Researcher: The binder is an antibody Fv, a paired VH and VL, and it covers a patch of strands and neighbouring loops on GrpE from Cyanophyceae. The sequence shown may be one domain of the protein.

Target sequence: MLNSDRQGIELIRRNFLDLLKQHQIVPISVLEQKFDPECMYALGQQTSDAPPNTVIQEVVRGYRYRDRVLREAQVIVSTDKTR

Starting design: VH: QVQLQESGPGLVKPSETLSLTCTVSGGSISSSRYSWGWIRQPPGKGLEWIGSILNHNITNYNPSLKSRVTISVDTSKNQFSLKMNSMTAADTAVYYCARFRLVPILSLGGRQVWVIDYWGQGTLVTVSS VL: QSALTQPPSVSGAPGQRVAISCTGSSANIGGSFIVHWYQQLPRTAPKLLIYGNSKRPSGVPDRFSGSQSGTSASLVITGLQPEDEADYFCQSEDRRSLTEVFGTGTKVTVL

This is the structural model for those sequences.
Amino acid sequence: MLNSDRQGIELIRRNFLDLLKQHQIVPISVLEQKFDPECMYALGQQTSDAPPNTVIQEVVRGYRYRDRVLREAQVIVSTDKTR
Amino acid sequence: QVQLQESGPGLVKPSETLSLTCTVSGGSISSSRYSWGWIRQPPGKGLEWIGSILNHNITNYNPSLKSRVTISVDTSKNQFSLKMNSMTAADTAVYYCARFRLVPILSLGGRQVWVIDYWGQGTLVTVSS
Amino acid sequence: QSALTQPPSVSGAPGQRVAISCTGSSANIGGSFIVHWYQQLPRTAPKLLIYGNSKRPSGVPDRFSGSQSGTSASLVITGLQPEDEADYFCQSEDRRSLTEVFGTGTKVTVL
């Protein structure tokens, strides 16, 4: 894939995100946040250096309309090291 | 067509560790859209989920069992396994291995959920002295 | 942790309609109650029957249908056949505890 093709795809993606923002639809910020089941769905848990119950990976981006969750983010969360 | 087959001992002494293996054939155990898990059923009773594993290191365990359960993957053998410590008579059950598929539900806005789409035939594990 | 509640048994004559309820103890946080159903024929492993409340996998007859409202779901079998005699389990997720939860199971008897 040429660099110009990658830049073109990023411009289209940014324009789409800007259009959503104009209509008050914004991504839910999840990475490094505490897991919140009101706006997130956990696909699984993984041991890491992060505190337990912390989002360590965003798998699917979620979105809000004003104060309403349109689509939950789907995430991987940190858990305790156990046997 | 994917097939799952449990193997391991049918008899375990109290306080010892159960070790079961599930061999997967007809498909690869490595995938971001499948997780692999264990469910048990005491004779004549209902189903209890034990836990599951995705990508060898992303796990979920039933909180009531988490302290004594480990699920692991051996990709070289296309197998995953269950270890359950401190077995008691209450742990006597048929143990099933299972494949969970991550499925989008279009009527729910494309939300993805884990659905069990393949089950092993089950192996009876009896805990007795 | 609480199993989903199902009636222990239901029965019907061939050709009749039976319904099996599946009731959760609390609403899911941040989403709808999403229920899957499994059929377990005698001495066999369970198999997927209905997923995502109402979707039938390929090969499942359309006499099996599912629905969901609130914290309750229903599996309906119309045109009951002798081969439908089995145990039926619902399953959902507890989103707070990240746990897969099964129902208590319902034995369907064909008279």
């Amino acid at each position: 894939m040429l660099n110009s093709d990658r830049q073109g795809i990023e411009l289209i993606r940014r324009n789409f995100l800007d259009l959503l923002k104009q209509h008050q639809i914004v991504p839910i910020s999840v990475l490094e946040q505490k897991f919140d089941p009101e706006c997130m769905y956990a696909l699984g848990q993984q041991t890491s250096d992060a505190p337990p119950n912390t989002v360590i990976q965003e798998v699917v981006r979620g979105y809000r309309y004003r104060d309403r969750v349109l689509r939950e983010a789907q995430v991987i969360v940190s858990t305790d090291k156990t046997r | 067509q994917v097939q799952l087959q449990e193997s391991g001992p049918g008899l375990v002494k109290p306080s010892e560790t159960l070790s079961l293996t599930c061999t997967v054939s007809g498909g690869s155990i490595s995938s971001s859209r499948y997780s692999w898990g264990w469910i048990r059923q005491p004779p004549g009773k209902g189903l209890e989920w034990i836990g599951s594993i995705l990508n060898h290191n992303i796990t979920n365990y039933n909180p009531s069992l988490k302290s004594r359960v480990t699920i692991s993957v051996d990709t070289s053998k296309n197998q995953f396994s269950l270890k359950m410590n401190s077995m008691t008579a209450a742990d006597t059950a048929v143990y099933y291995c299972a494949r969970f598929r991550l499925v989008p539900i279009l009527s729910l806005g494309g939300r993805q959920v884990w659905v069990i789409d393949y089950w092993g035939q089950g192996t009876l594990v009896t805990v007795s002295s | 942790q609480s199993a989903l509640t199902q009636p222990p048994s239901v029965s019907g004559a061939p050709g009749q309609r039976v319904a099996i309820s599946c009731t959760g103890s609390s609403a899911n946080i941040g989403g709808s109650f999403i229920v899957h159903w499994y059929q377990q024929l005698p001495r066999t492993a369970p198999k997927l029957l209905i997923y995502g409340n109402s979707k039938r996998p390929s090969g499942v007859p359309d006499r099996f249908s599912g629905s969901q409202s609130g914290t309750s779901a229903s599996l309906v079998i119309t045109g009951l056949q002798p081969e439908d005699e089995a145990d039926y389990f619902c399953q959902s997720e507890d989103r707070r505890s990240l746990t897969e939860v099964f129902g208590t199971g319902t034995k369907v008897t064909v008279l």

Which contacts hold them together at the start? Numbers run sequentially along each chain.

Modeller: In VH, Ile58 rests on the target's Gly44, Gln46 and Ile76, while Thr59 and Asn60 hydrogen-bond to Gln45. Leu102 and Trp114 meet Leu43, Lys66 reaches Thr79, and Arg111 pairs with Glu72. In VL, Ile29 covers Pro37, Glu93 and Arg95 meet Tyr41, and Leu98 sits against Phe35, Ala42 and Gln45. Every structure and every change in binding here is a prediction, not a measurement, and whether any design really binds is unknown.

Researcher: Take R95F in the third CDR loop of VL. Arg95 hydrogen-bonds to the backbone of the target's Met40, lies on Tyr41 and forms a salt bridge with Glu72. Is predicted binding stronger or weaker?

Modeller: Weaker, by a large predicted margin, so the start remains the best design so far. Phe95 has no reliable modelled position. Phenylalanine is uncharged, so it cannot replace the salt bridge with Glu72, which probably explains much of the loss.

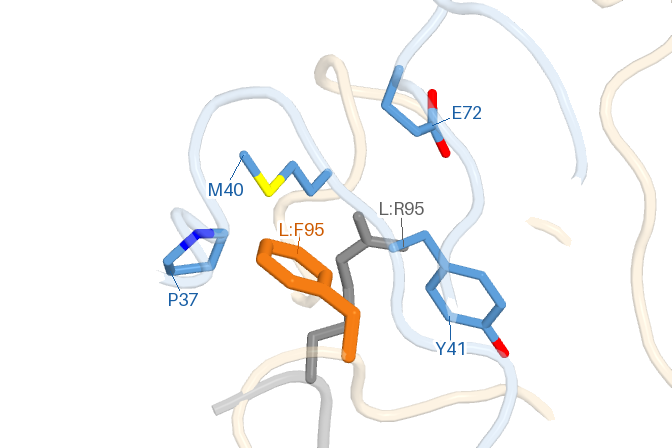
Close-up of VL R95F with the old side chain in gray, the new one in orange and the target's Pro37, Met40, Tyr41 and Glu72 in blue. These views use one predicted model apiece and draw its polar contacts as dashes; the text follows the consensus of the predictions, so the two can differ.

Researcher: Next is I58V in the second CDR loop of VH, where Ile58 touches Gly44, Gln46 and Ile76. Does it help or hurt?

Modeller: Neither; predicted binding is about equal, and the best design so far keeps Ile58. Val58 still covers Gly44 and Ile76 but loses Gln46. Valine is slightly smaller yet similarly branched and hydrophobic, which may be why little changes.

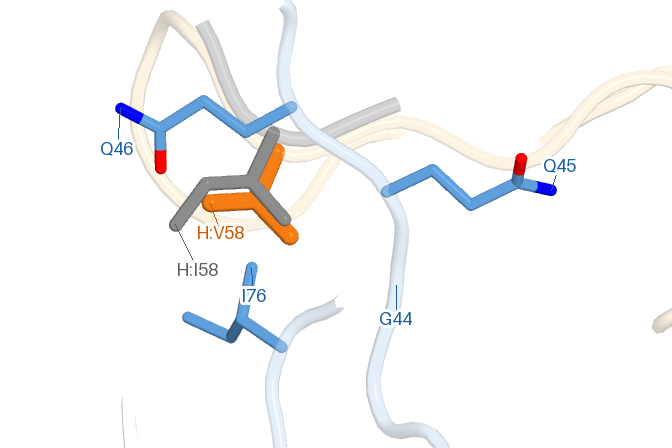
Close-up of VH I58V with the target's Gly44, Gln45, Gln46 and Ile76.

Researcher: What does I58L + R111Y, both in VH, do to binding? Ile58 has the contacts just described, and Arg111, in the third CDR loop, packs against Glu72 and forms a salt bridge with it.

Modeller: It erodes predicted binding badly, and the best design so far stands. Neither new side chain is placed with confidence. Tyrosine lacks arginine's positive charge, so losing the Glu72 pairing is a likely factor, but the two edits' effects can't be separated.

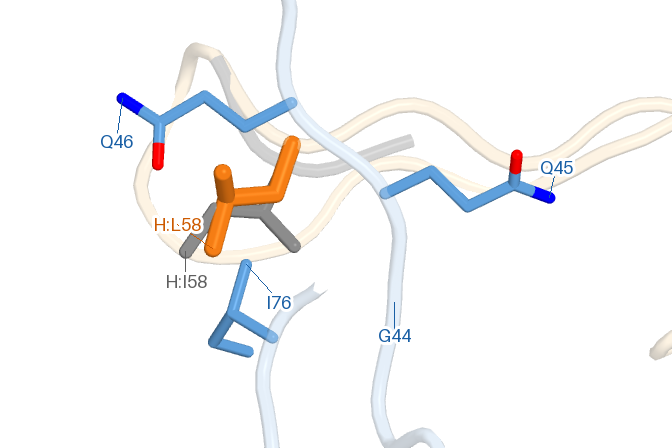
Close-up of VH I58L, laid onto the earlier design's pose, with the target's Gly44, Gln45, Gln46 and Ile76.

Researcher: I58S replaces the same VH isoleucine, with its contacts to Gly44, Gln46 and Ile76, by a small polar residue. Stronger or weaker?

Modeller: Weaker, in the prediction, so Ile58 stays in the best design so far. Ser58 has no dependable placement. It probably offers too little hydrophobic surface to cover Ile76.

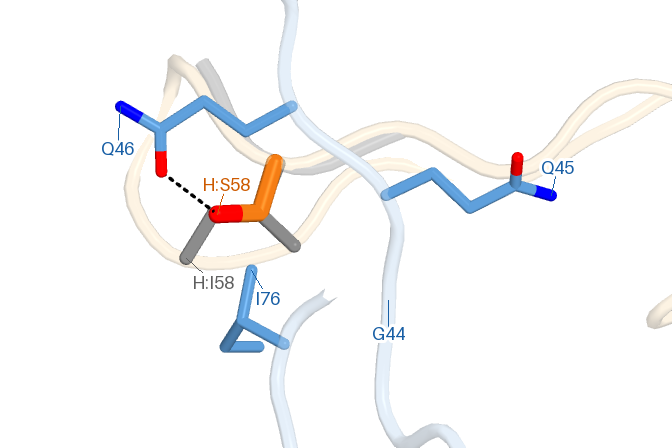
Close-up of VH I58S with the target's Gly44, Gln45, Gln46 and Ile76.

Researcher: I58M keeps that VH position hydrophobic, against the same three target residues. Help or hurt?

Modeller: It is predicted to hurt, and the best design so far is unchanged. The pose of Met58 is uncertain. Methionine is longer and more flexible than isoleucine or valine, so shape may matter here as well as hydrophobicity.

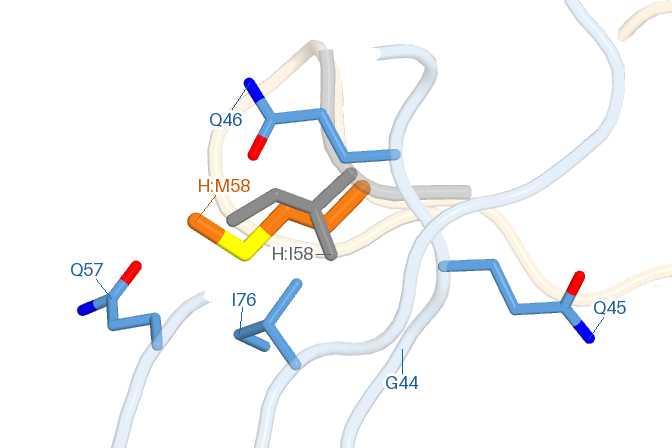
Close-up of VH I58M with the target's Gly44, Gln45, Gln46, Gln57 and Ile76.

Researcher: How does I58N + N60Y, both in VH, change binding? Ile58 still covers Gly44, Gln46 and Ile76, and Asn60 hydrogen-bonds to Gln45.

Modeller: It greatly weakens binding, according to the prediction, and is not kept. Neither replacement settles into a trustworthy position. Asn58 puts a polar group where a hydrophobic one sat, and Tyr60 is much bulkier than asparagine; either could contribute, and the result doesn't say which.

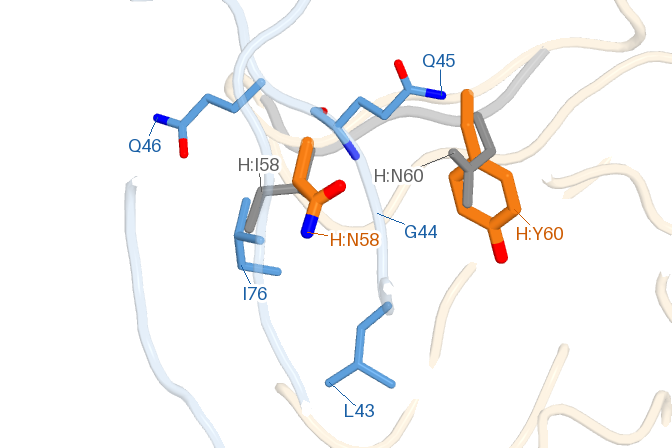
Close-up of VH I58N + N60Y, laid onto the earlier design's pose, with the target's Leu43, Gly44, Gln45, Gln46 and Ile76.

Researcher: Now N57P in VH + L98E in VL. Asn57 only grazes Gln45 and Gln46, whereas Leu98 packs against Phe35, Ala42 and Gln45. Stronger or weaker?

Modeller: Much weaker, as predicted, so both original residues stay in the best design so far. Neither new residue has a clear modelled pose. A negative charge beside Phe35 and Ala42 is a plausible problem, though proline's rigidity could also contribute.

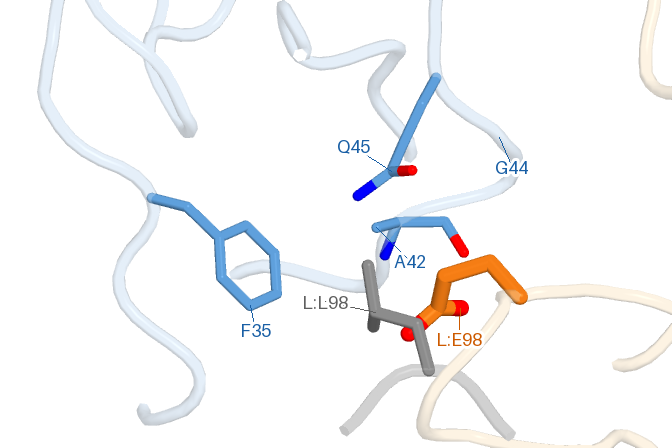
Close-up of VL L98E with the target's Phe35, Ala42, Gly44 and Gln45.

Researcher: N57W changes that lightly touching VH asparagine alone. Does it help or hurt?

Modeller: It hurts, on the prediction, and the best design so far keeps Asn57. The model gives no firm position for Trp57. Tryptophan is far larger than asparagine, so crowding is a reasonable guess.

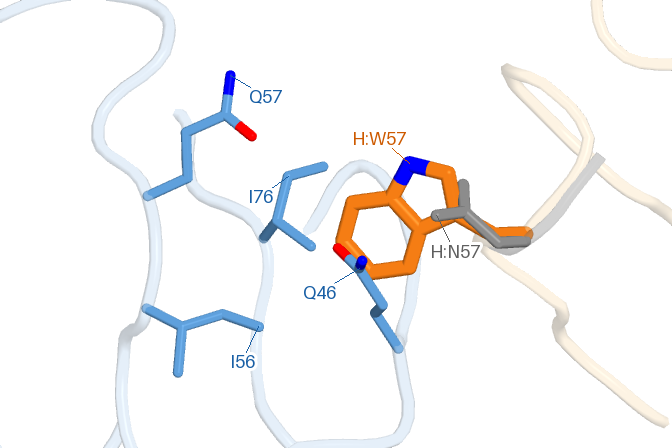
Close-up of VH N57W, laid onto the earlier design's pose, with the target's Gln46, Ile56, Gln57 and Ile76.

Researcher: What about R95H + L98E, both in VL? Arg95 holds the Met40 backbone, Tyr41 and Glu72; Leu98 covers Phe35, Ala42 and Gln45.

Modeller: Together they strongly erode predicted binding, and neither is carried forward. Both new side chains lack a confident placement. Histidine is shorter and less reliably charged than arginine, and glutamate is poorly matched to a hydrophobic spot, but the shares of blame are unknown.

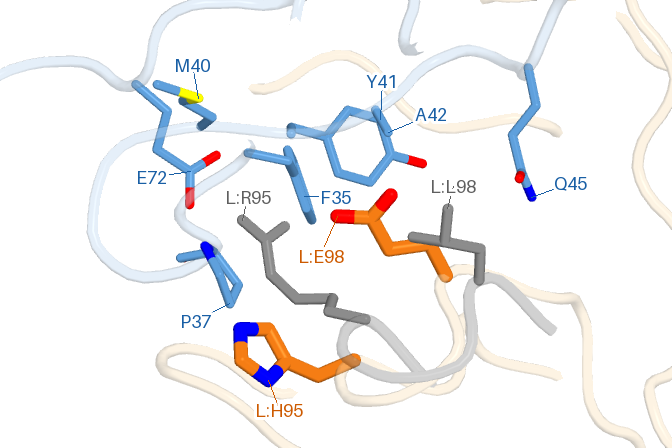
Close-up of VL R95H + L98E, laid onto the earlier design's pose, with the target's Phe35, Pro37, Met40, Tyr41, Ala42, Gln45 and Glu72.

Researcher: L102G is in the third CDR loop of VH, where Leu102 packs on the target's Leu43. Stronger or weaker?

Modeller: Weaker, by prediction; the starting sequence is still the best design so far. Gly102 isn't reliably placed. With no side chain, glycine can't supply leucine's hydrophobic cover over Leu43, a likely cost.

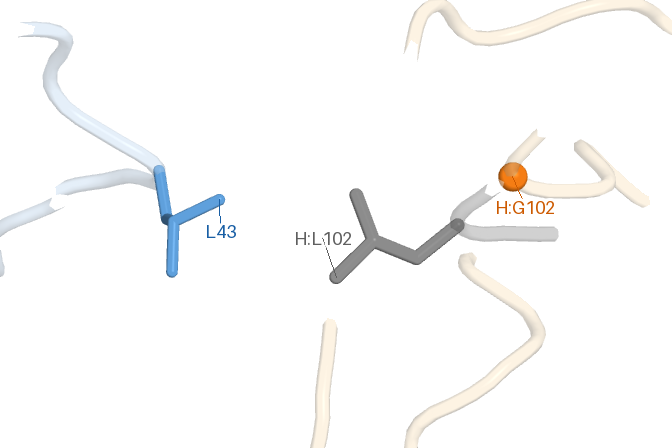
Close-up of VH L102G with the target's Leu43.

Researcher: P104E lies in the same VH loop, but Pro104 has no steady contact with the target. Help or hurt?

Modeller: It helps, the prediction says, and P104E enters the best design so far. Glu104 has no steady target contact either, so the contacts don't explain the gain.

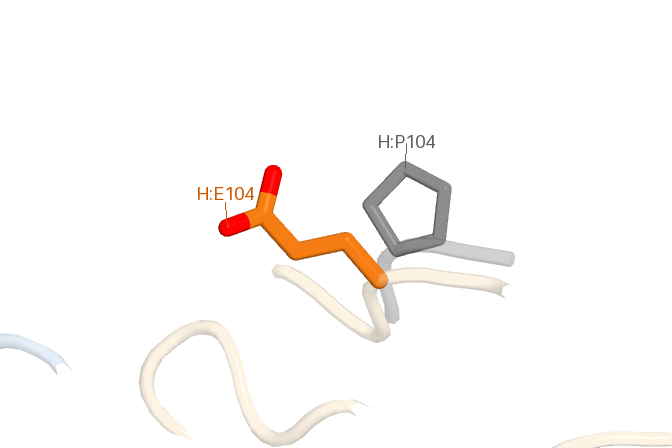
Close-up of VH P104E, with the old binder laid onto the new pose and no target residue close enough to be drawn.

Researcher: On that background, how does L108E in VH + L98I in VL change binding? Leu108 has no steady target contact; Leu98 packs on Phe35, Ala42 and Gln45.

Modeller: The pair boosts predicted binding, and both edits are carried forward. Glu108 still makes no steady contact. Ile98 keeps all three of leucine's neighbours and adds Val77, a good hydrophobic match, but the gain can't be assigned to either edit.

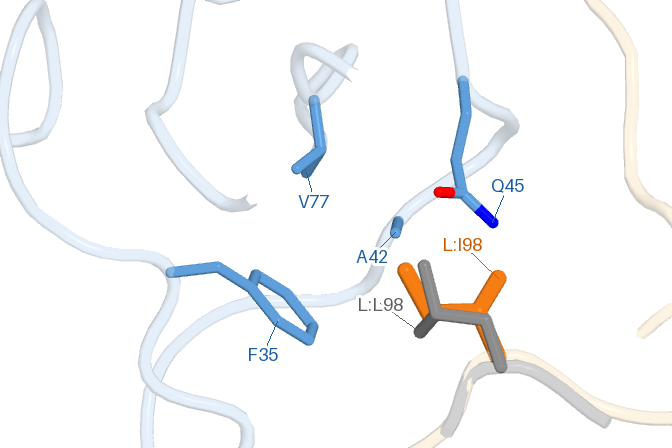
Close-up of VL L98I with the target's Phe35, Ala42, Gln45 and Val77.

Researcher: G110I is next, in the third CDR loop of VH. Gly110 makes no steady contact with the target. Stronger or weaker?

Modeller: Stronger, in the prediction, so G110I joins the best design so far. Ile110 packs on Arg71, and its backbone hydrogen-bonds with the backbones of Leu70 and Glu72. Elsewhere, VH Lys66 now packs on Arg83, while VL Arg95 gains a hydrogen bond to the Pro37 backbone but leaves Tyr41. The larger side chain probably helps by covering Arg71, which glycine cannot do.

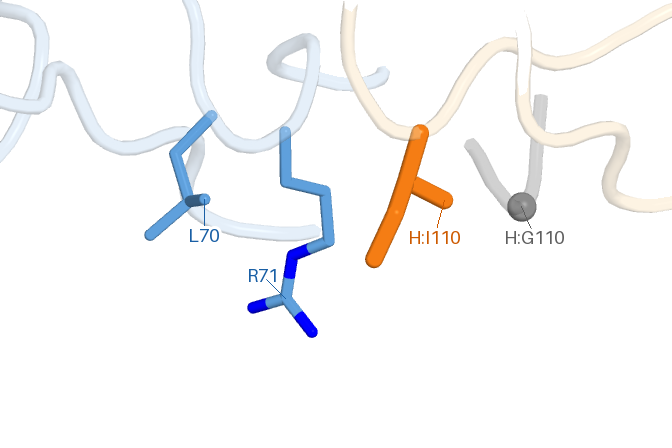
Close-up of VH G110I with the target's Leu70 and Arg71.

Researcher: Consider I58V + Q112S, both in VH. Ile58 now covers Gly44 and Ile76. Gln112 packs on Tyr41 and Gln74, and its backbone hydrogen-bonds to Glu72. Do they help or hurt?

Modeller: They help, as predicted, and both are kept. Val58 preserves both contacts. Ser112 stays on Tyr41, keeps the backbone bond to Glu72 and hydrogen-bonds to Gln74. Nearby, VH Glu104 forms a salt bridge with Arg71 and Trp114 packs on Leu43; VL Arg95 returns to Tyr41 but drops its bonds to the Pro37 and Met40 backbones. A small polar residue may suit position 112, though the edits came together.

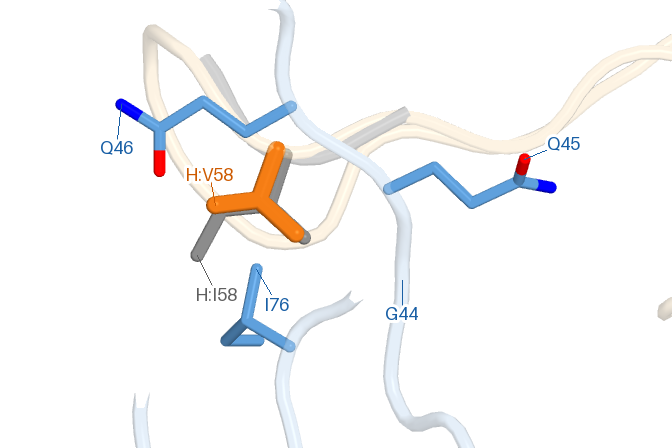
Close-up of VH I58V with the target's Gly44, Gln45, Gln46 and Ile76.

Researcher: What does N57G + N60S, both in VH, do? Asn57 now packs on Gln46. Asn60 packs on Gly44 and hydrogen-bonds to Gln45 and the Leu43 backbone.

Modeller: It leaves predicted binding about as it was, so the best design so far keeps both asparagines. Gly57 loses steady contact, and Ser60 only skims Leu43, Gly44 and Gln45. VH Trp114 trades its bond to the Leu43 backbone for one to Tyr41, which might offset part of the loss.

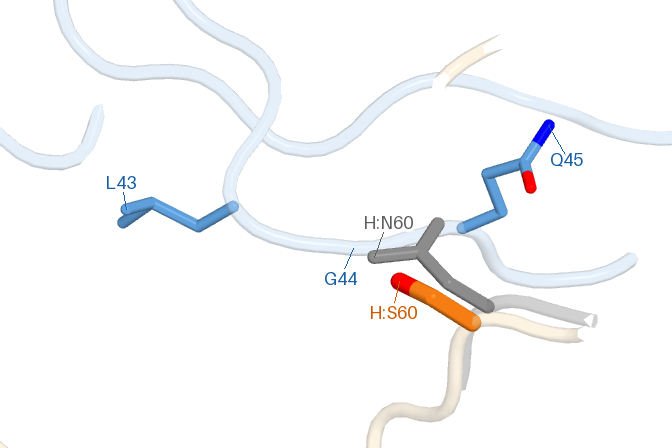
Close-up of VH N60S with the target's Leu43, Gly44 and Gln45.

Researcher: S112K revisits VH position 112, where Ser112 packs on Tyr41, hydrogen-bonds to Gln74 and uses its backbone to bond Glu72. Stronger or weaker?

Modeller: Weaker, according to the prediction, so Ser112 remains. Lys112 packs on Tyr41 and Gln74 and keeps the backbone bond, but the hydrogen bond to Gln74 goes. So do Glu104's salt bridge with Arg71 and Trp114's packing on Leu43, although Lys66 gains a salt bridge with Asp80. Lysine's length and charge probably fit less well than a small hydroxyl.

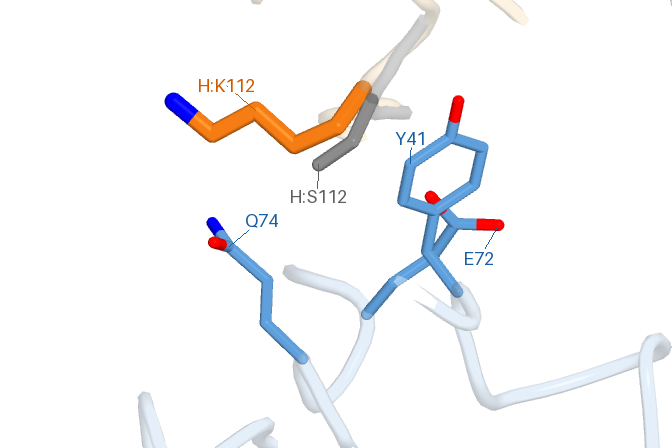
Close-up of VH S112K with the target's Tyr41, Glu72 and Gln74.

Researcher: Which design is the overall best, then?

Modeller: The one carrying I58V, P104E, L108E, G110I and Q112S in VH and L98I in VL. It is predicted to bind far better than the start.

Final design: VH: QVQLQESGPGLVKPSETLSLTCTVSGGSISSSRYSWGWIRQPPGKGLEWIGSILNHNVTNYNPSLKSRVTISVDTSKNQFSLKMNSMTAADTAVYYCARFRLVEILSEGIRSVWVIDYWGQGTLVTVSS VL: QSALTQPPSVSGAPGQRVAISCTGSSANIGGSFIVHWYQQLPRTAPKLLIYGNSKRPSGVPDRFSGSQSGTSASLVITGLQPEDEADYFCQSEDRRSITEVFGTGTKVTVL

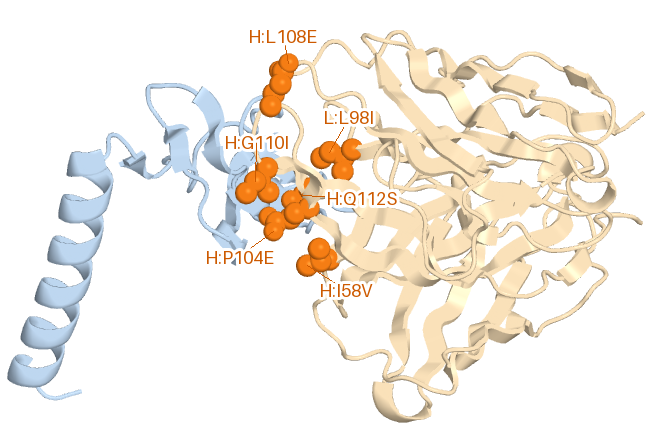
The whole final complex, with the target in pale blue, the binder in pale orange and the side chains that differ from the start as orange spheres.

Researcher: What does this target want from a binder?

Modeller: The predictions favor a compact, branched hydrophobic residue at VH 58, valine or isoleucine, against Gly44 and Ile76. Serine and methionine do worse there; leucine and asparagine were tried only alongside other edits. Leu102 should stay to cover Leu43.

Around Glu72, they favor arginine at VL 95, and probably at VH 111, where the only replacement came with a second edit. VL 98 appears to want leucine or isoleucine beside Phe35 and Ala42. Glutamate there looks risky, though it was never tested alone.

In the third VH loop, isoleucine at 110 covers Arg71 and adds backbone pairing. Serine at 112 is favored over lysine, and perhaps over glutamine. Glutamate at 104 helps, and in the final model it pairs with Arg71, though its gain appeared before that contact did. The value of Glu108 remains unresolved.

At VH 57, avoid tryptophan. Glycine there together with serine at 60 is tolerated, so those asparagines seem less critical than their contacts suggest.